# Fitting a minibinder to ribosome-binding factor A

The site on ribosome-binding factor A from Bacillota mixes two kinds of chemistry. Leucines and a tyrosine offer nonpolar surface, while lysines, arginines and aspartates lie around them. How can a small helical binder cover the first group without leaving the second short of polar partners?

Target: MLSHRGDQAGMKGQRSQRVNSEMQRELSAIIAGPLKNKEPELKGLISVTGADVAPDLKTAKIYVSVLAKNDEDKKQAFAILRENAGFLRHELASVMRMRTVPELTIIEDGSMAYGAHIDQLLDELNRK

Starting binder: SAEEARAERALDELAREQAKYPVVGDPRMPPAAARRMHRKMVEVKNKVLAQPGGLSDSIRRPIERMIRNLERLIARYEREAAAAGGDDDQ

This is the structural model for those sequences.
């Protein structure tokens, strides 16, 4: 039992990170295609900036940033995303081949700088 | 407003070109996709800048950041290609 905490956290972290990355990528595609087709009022440039799947795989936090022409369209985008969390989960189930796909909670990314985390990642890569 | 209509049209064009990747400029973008998206974003920016009024800072600055991110990513691809084989992609 004792070795499980430290080592399991490290192993879970890497596996969760891979699942998080895959979920982020697939949700981006679902939002850009099927969801936009289903919801023509979903406007703006939408970025899934992160996913945080719980260890038991029952829930996932999905971080989203929206660039829209004004605040009203941005608020509407988050309302549409939250109202369609079940649709997103359903579409995700068909592409991720998971026995049980987590319930999704849409969280607004507080970053005002759309793409700022990419700047940091590129900085790290270019330091090589 | 006219400014909002320009912003909406610009964002719609970019959204249609958005690849399967989570954020424009992400290092997981294939080089061809990054180059294609960069060309499109520069095209959209130039089209809007040719019009009186342009874009508000709240839209323009994120678009410019995304363009810079793609340029940095493409430059990295070019450095990696030069280190591995010597020649730039033709």
């Amino acid at each position: 039992m004792l070795s499980h905490r430290g080592d399991q956290a490290g192993m879970k972290g890497q596996r969760s990170q891979r699942v998080n990355s895959e979920m982020q990528r697939e949700l981006s595609a679902i939002i850009a295609g099927p969801l936009k087709n289903k919801e023509p009022e979903l406007k703006g440039l939408i970025s899934v900036t992160g996913a945080d799947v719980a260890p038991d795989l029952k829930t996932a936090k999905i971080y989203v940033s929206v660039l829209a022409k004004n605040d009203e369209d941005k608020k509407q985008a988050f309302a549409i995303l939250r109202e369609n969390a079940g649709f997103l989960r359903h579409e995700l189930a068909s592409v991720m081949r998971m026995r049980t796909v987590p319930e999704l909670t849409i969280i607004e990314d507080g970053s005002m700088a759309y793409g700022a985390h990419i700047d940091q990642l590129l900085d790290e890569l270019n330091r090589k | 407003s006219a400014e909002e209509a320009r912003a909406e049209r610009a964002l719609d064009e970019l959204a249609r070109e958005q690849a399967k990747y989570p954020v424009v400029g992400d290092p997981r973008m294939p080089p061809a996709a990054a180059r294609r998206m960069h060309r499109k974003m520069v095209e959209v920016k130039n089209k809007v800048l040719a019009q009186p009024g342009g874009l508000s800072d709240s839209i323009r600055r994120p678009i410019e950041r995304m363009i810079r991110n793609l340029e940095r990513l493409i430059a990295r691809y070019e450095r990696e290609a030069a280190a591995a084989g010597g020649d730039d992609d033709q």

All structures and outcomes here are computed rather than measured, with each change judged by how a prediction model scores the interface. Each mutant is made from the best design so far, the template. Residues belong to the binder unless marked as the target's.

## 1. R72E/R76Q

This mutant scores far below the template. On helix 3, Arg72 forms salt bridges with target Asp119 and Asp123, and Arg76 hydrogen-bonds to the backbone of target Leu125. The replacements only graze the target, and the pose shifts. Glutamate plausibly suits this acidic patch poorly, though either swap could be responsible.

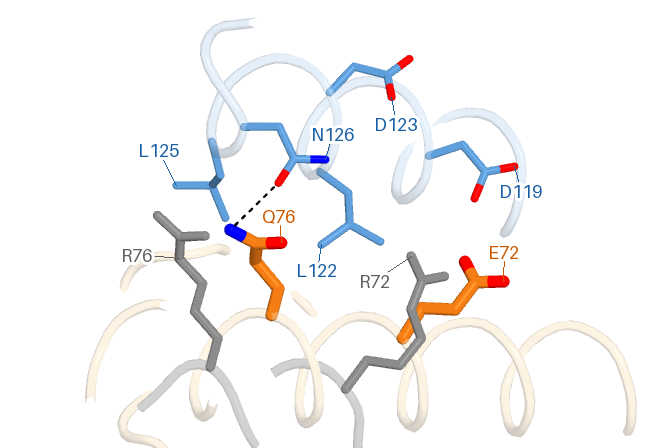
R72E/R76Q near target Asp119, Asp123 and Leu125, with old side chains gray, new ones orange and target residues blue. The close-ups each come from a single predicted structure, whose polar contacts are dashed; the text follows the consensus of the predictions, so the two can differ.

## 2. E8Q

E8Q falls far below the template. Glu8, on helix 1, pairs with target Lys43 and Lys69. Glutamine keeps a hydrogen bond to the latter but cannot form salt bridges. The charge apparently earns its place, despite the nearby target Asp73.

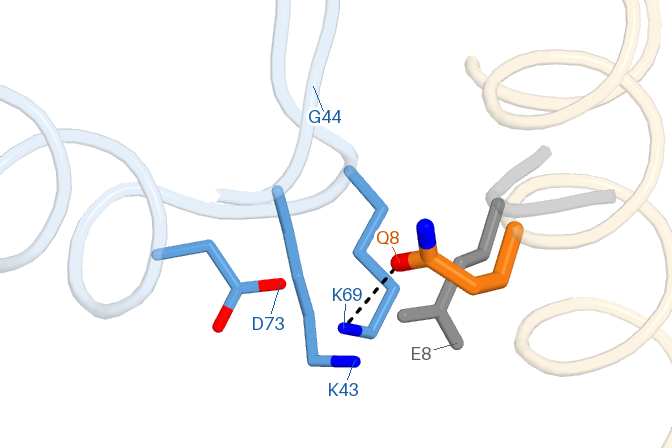
E8Q with target Lys43, Lys69 and Asp73.

## 3. Q18Y/P22L

The pair scores far lower than the template. Gln18, on helix 1, rests on target Leu45 and hydrogen-bonds to the backbone of target Ile46, while the loop residue Pro22 hardly reaches the target. The mutant has no reliable pose, so its contacts cannot explain the drop.

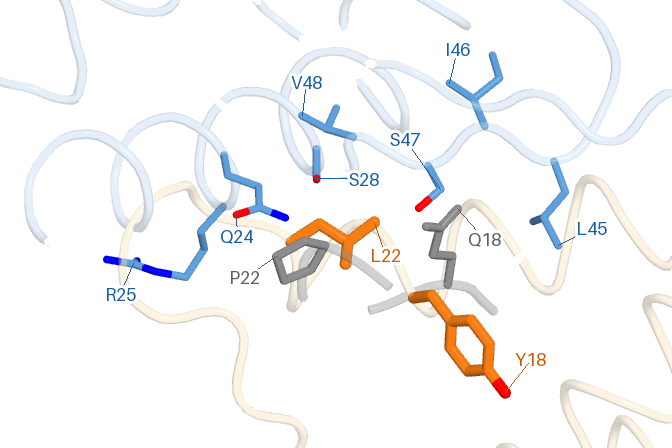
Q18Y/P22L overlaid on the earlier pose, near target Ser28, Leu45 and Ile46.

## 4. Q18N/P22K

These swaps land far below the template. Asn18 still touches target Leu45 but loses the backbone hydrogen bond, perhaps because it is one carbon shorter. Lys22 gains contacts with target Ser28 and Ala29, and the pose shifts. The two effects cannot be separated.

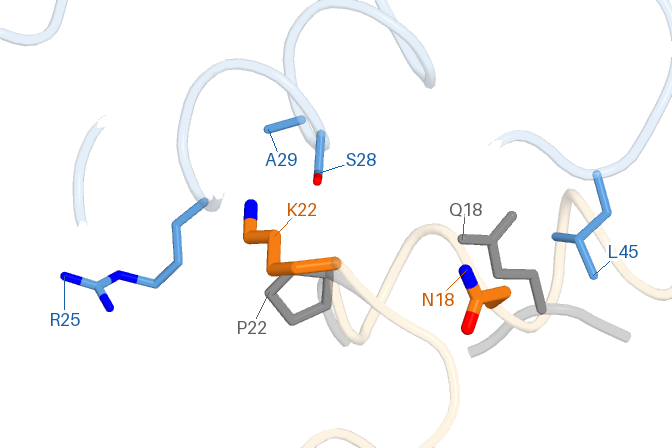
Q18N/P22K near target Ser28, Ala29 and Leu45, with the old binder overlaid on the new pose.

## 5. A15E/R76F

The score drops far below the template's. Ala15, on helix 1, skims target Lys36, Gly44 and Leu45, and Arg76 bonds to the target backbone. The mutant docks differently, with neither new residue in lasting contact. Crowding at 15 or the lost bond at 76 could contribute.

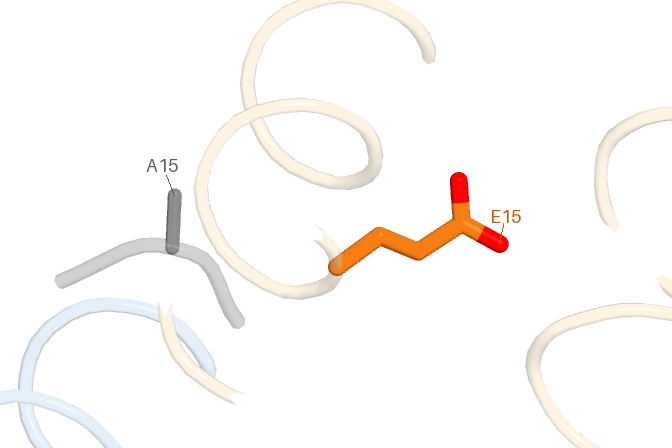
A15E, with the old binder overlaid on the new pose and no target residue close enough to draw.

## 6. V23G/V24L

This mutant scores above the template and replaces it. Neither loop valine has a steady contact. Now Leu24 lies against target Tyr114, Gly23 brushes target Arg25, and in the shifted pose Gln18 adds hydrogen bonds to target Ser47 and Tyr114. Leucine's reach and glycine's flexibility may both help the loop settle.

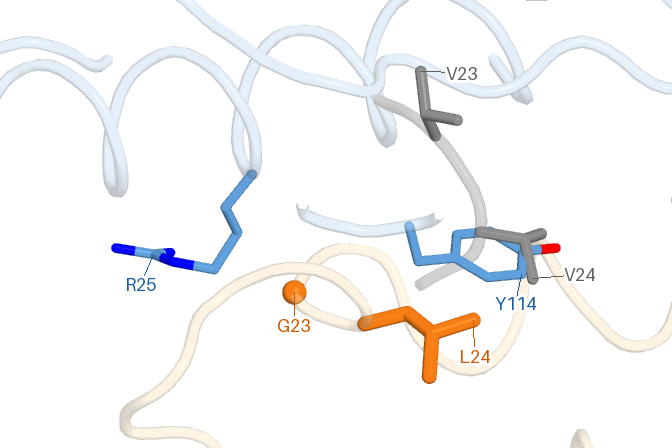
V23G/V24L near target Arg25 and Tyr114, with the old binder overlaid on the new pose.

## 7. K45Y

K45Y comes in above the template and is carried forward. Lys45, on helix 2, has no steady partner, and tyrosine only grazes target Leu45. Elsewhere, Arg28 now meets target Ser21, Pro62 meets target Met112, and Ile63 meets target Leu67. The benefit may therefore be indirect, through how the binder's helices sit.

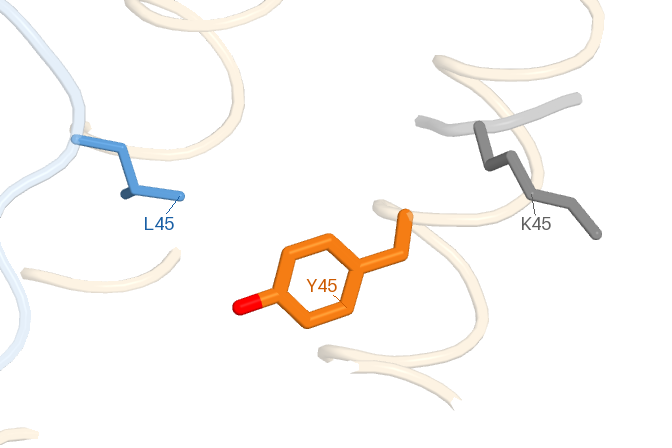
K45Y near target Leu45, with the old binder overlaid on the new pose.

## 8. L11K

Lysine here scores far below the template. Leu11, on helix 1, nestles against target Leu67 and Ala68, whereas the mutant yields no dependable pose. A charge is probably hard to accommodate on this nonpolar spot.

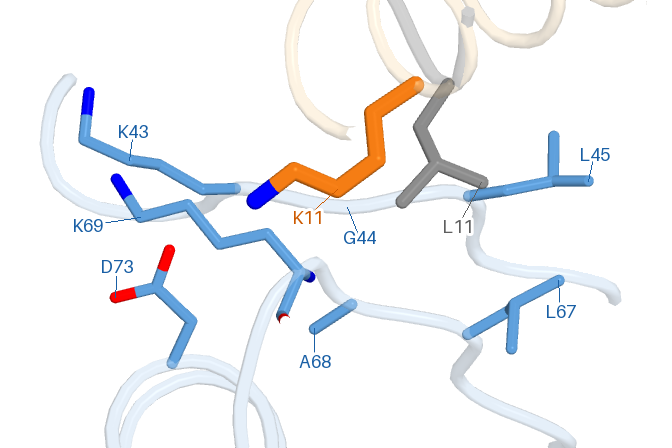
L11K overlaid on the earlier pose, near target Leu67, Ala68 and Lys69.

## 9. L11A/A19V

Together these score far below the template, and the pose is again uncertain. Alanine is probably too short to replace Leu11 against target Leu67. However, valine also adds bulk where Ala19 skims target Ala32, so the cause is unresolved.

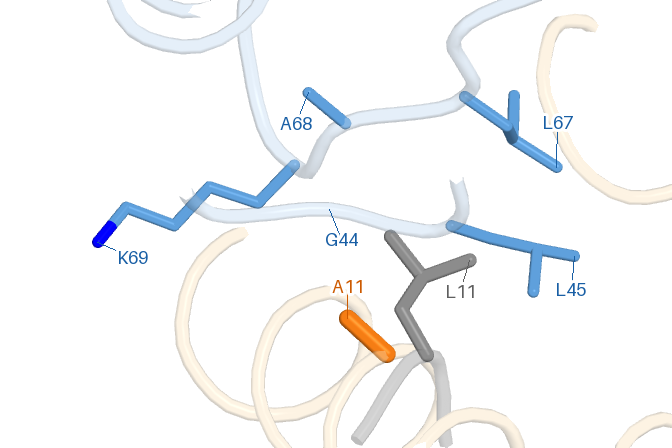
L11A overlaid on the earlier pose, near target Leu67 and Ala68.

## 10. L11F

L11F also ends far below the template, with no trustworthy pose. Phenylalanine is nonpolar, but larger and flatter than leucine. Taken together, the swaps at 11 suggest that the surface at target Leu67 and Ala68 selects for shape as well as hydrophobicity.

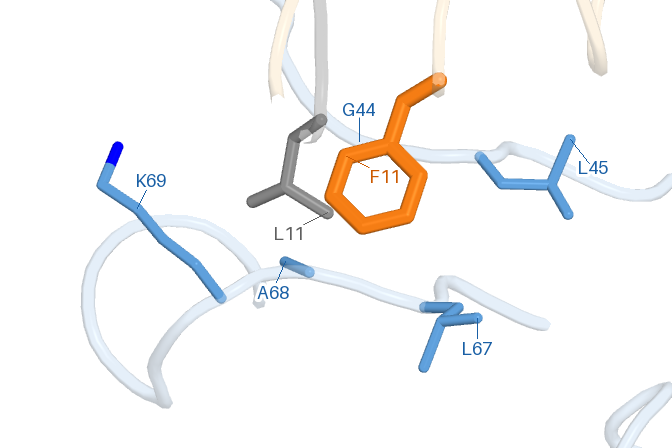
L11F with target Leu45, Leu67 and Ala68.

## 11. G23N/M66R

This combination scores below the template. Met66, on helix 3, lies against target Met112 and Tyr114. Arginine keeps only the tyrosine contact and adds a hydrogen bond to target Ser65. Asn23 leans on target Arg25, while Leu24 leaves the target's tyrosine. Lost nonpolar packing may outweigh the gains, though neither swap is isolated.

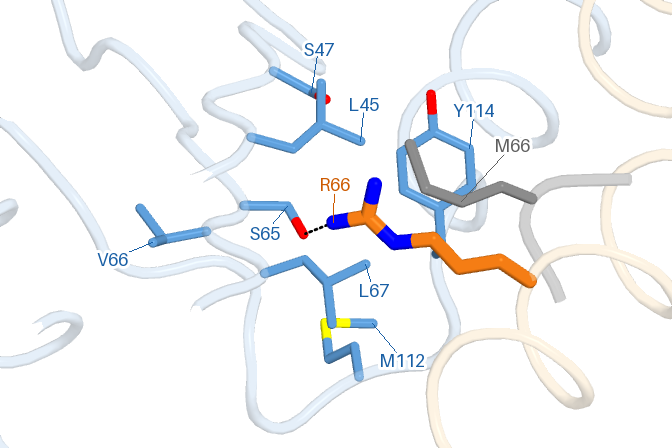
M66R with target Ser65, Met112 and Tyr114.

## 12. G25M/M66L

The mutant scores about level with the template, which is retained. Gly25 scarcely meets the target, but methionine reaches from the loop to target Thr49 and Tyr114. Meanwhile Leu66 has no steady contact, and Leu24 loses its hold on that tyrosine. Gains and losses may cancel.

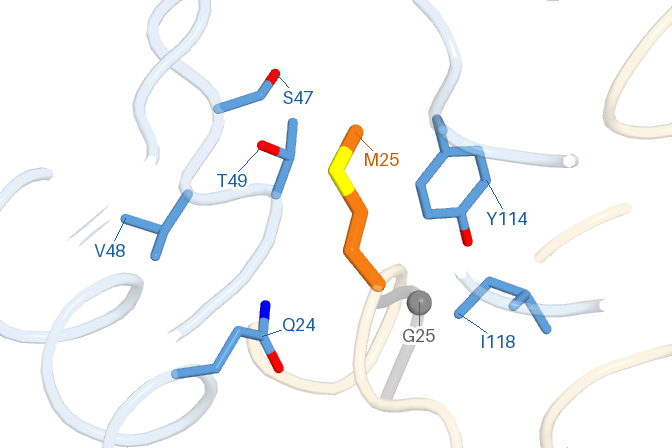
G25M with target Thr49 and Tyr114.

## 13. D26E

D26E roughly ties with the template and is not kept. In the loop, Asp26 hydrogen-bonds to target Ser21 and pairs with target Arg25. The longer glutamate preserves only the salt bridge, suggesting that the hydrogen bond is dispensable here.

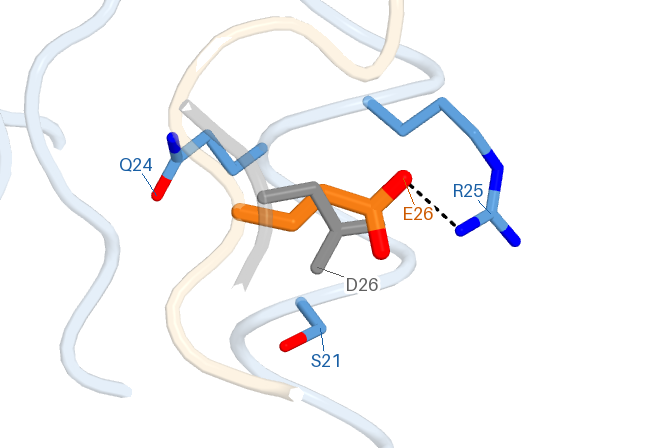
D26E with target Ser21 and Arg25.

## 14. E8D/P22E

These swaps put the score far below the template's. Asp8 keeps the salt bridge to target Lys69, but Glu22 loses proline's contact with target Ala29. The pose shifts, and Gln18 loses its bonds to target Ile46 and Ser47. Either a shorter acid or a looser loop might displace the binder.

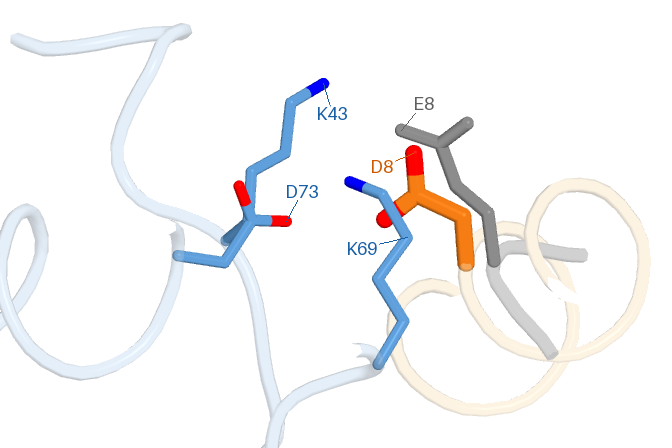
E8D with target Lys43, Lys69 and Asp73.

## 15. G23V/L24V

Restoring both valines scores far below the template. Val23 touches target Gln24 and Arg25, and Val24 still reaches target Tyr114. Yet the pose shifts, with Pro22 leaving target Ala29 and both Asp26 and Arg28 leaving target Ser21. The glycine–leucine pair thus seems to matter for positioning the whole loop.

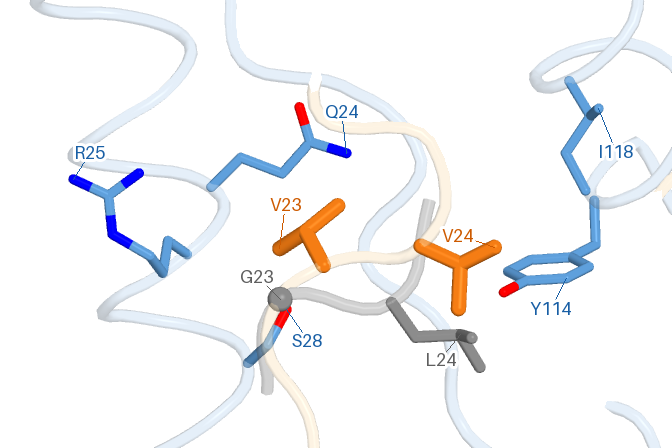
G23V/L24V with target Gln24, Arg25 and Tyr114.

## 16. Q18F

Q18F scores far beneath the template. Phenylalanine still covers target Leu45, but it cannot make glutamine's hydrogen bonds to target Ser47 and the Ile46 backbone, and the pose shifts. This lone swap, consistent with the tyrosine and asparagine mutants, suggests that the target strand favors an amide of glutamine's length.

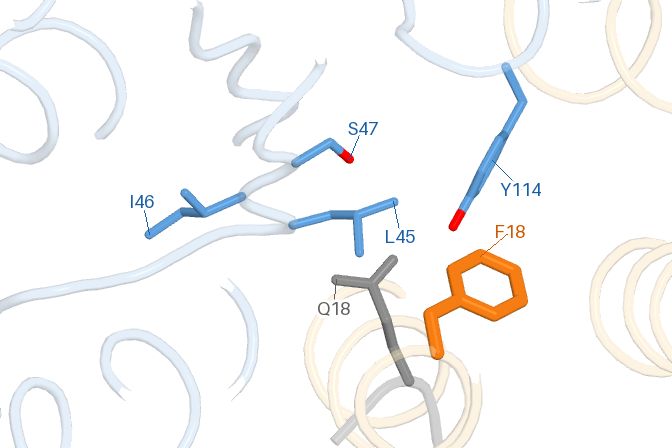
Q18F with target Leu45, Ile46 and Ser47.

## 17. I59G

With glycine, the score sinks far below the template's. Ile59, on helix 3, presses on target Leu67, and removing its side chain erases that contact. The pose shifts, and Gln18 leaves target Leu45 and Ile46. Glycine may also destabilize the helix.

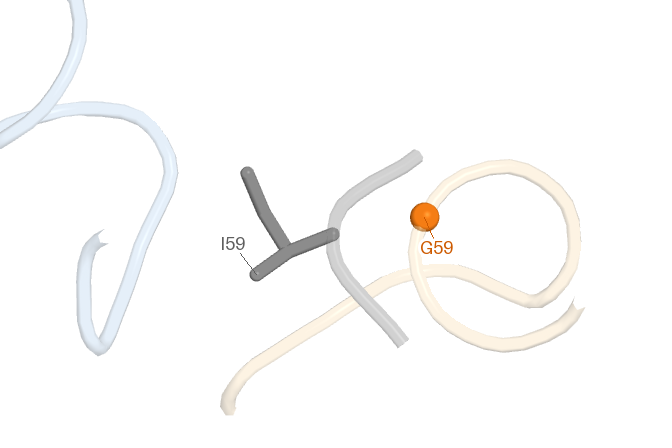
I59G, with the old binder overlaid on the new pose and no target residue close enough to draw.

## What this target wants

The best design carries V23G/V24L/K45Y and scores far above the start, with a confidently predicted interface.

Its sequence: SAEEARAERALDELAREQAKYPGLGDPRMPPAAARRMHRKMVEVYNKVLAQPGGLSDSIRRPIERMIRNLERLIARYEREAAAAGGDDDQ

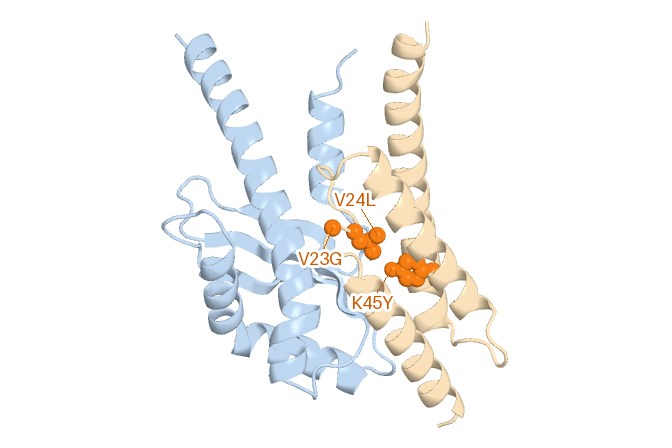
The final complex, with the target pale blue, the binder pale orange and side chains that differ from the start as orange spheres.

The predictions favor aliphatic side chains around target Leu67, notably Leu11 and Ile59. Beside these, they favor a negative charge at 8 for target Lys69, and Gln18 for hydrogen bonding to target Ile46 and Ser47.

Target Tyr114 is covered by Leu24, Met66, Leu70 and Leu73, although none is tested alone. In the loop, the predictions prefer Gly23 and Leu24 as a pair, and accept either acid at 26 opposite target Arg25. Tyrosine is favored over lysine at 45 despite little direct contact.

The clearest changes to avoid are neutralizing Glu8, putting lysine or phenylalanine at 11, placing phenylalanine at 18, stripping away Ile59's side chain, and restoring both loop valines. Keeping Pro22 and the arginines at 72 and 76 also looks prudent, but that evidence comes only from paired swaps.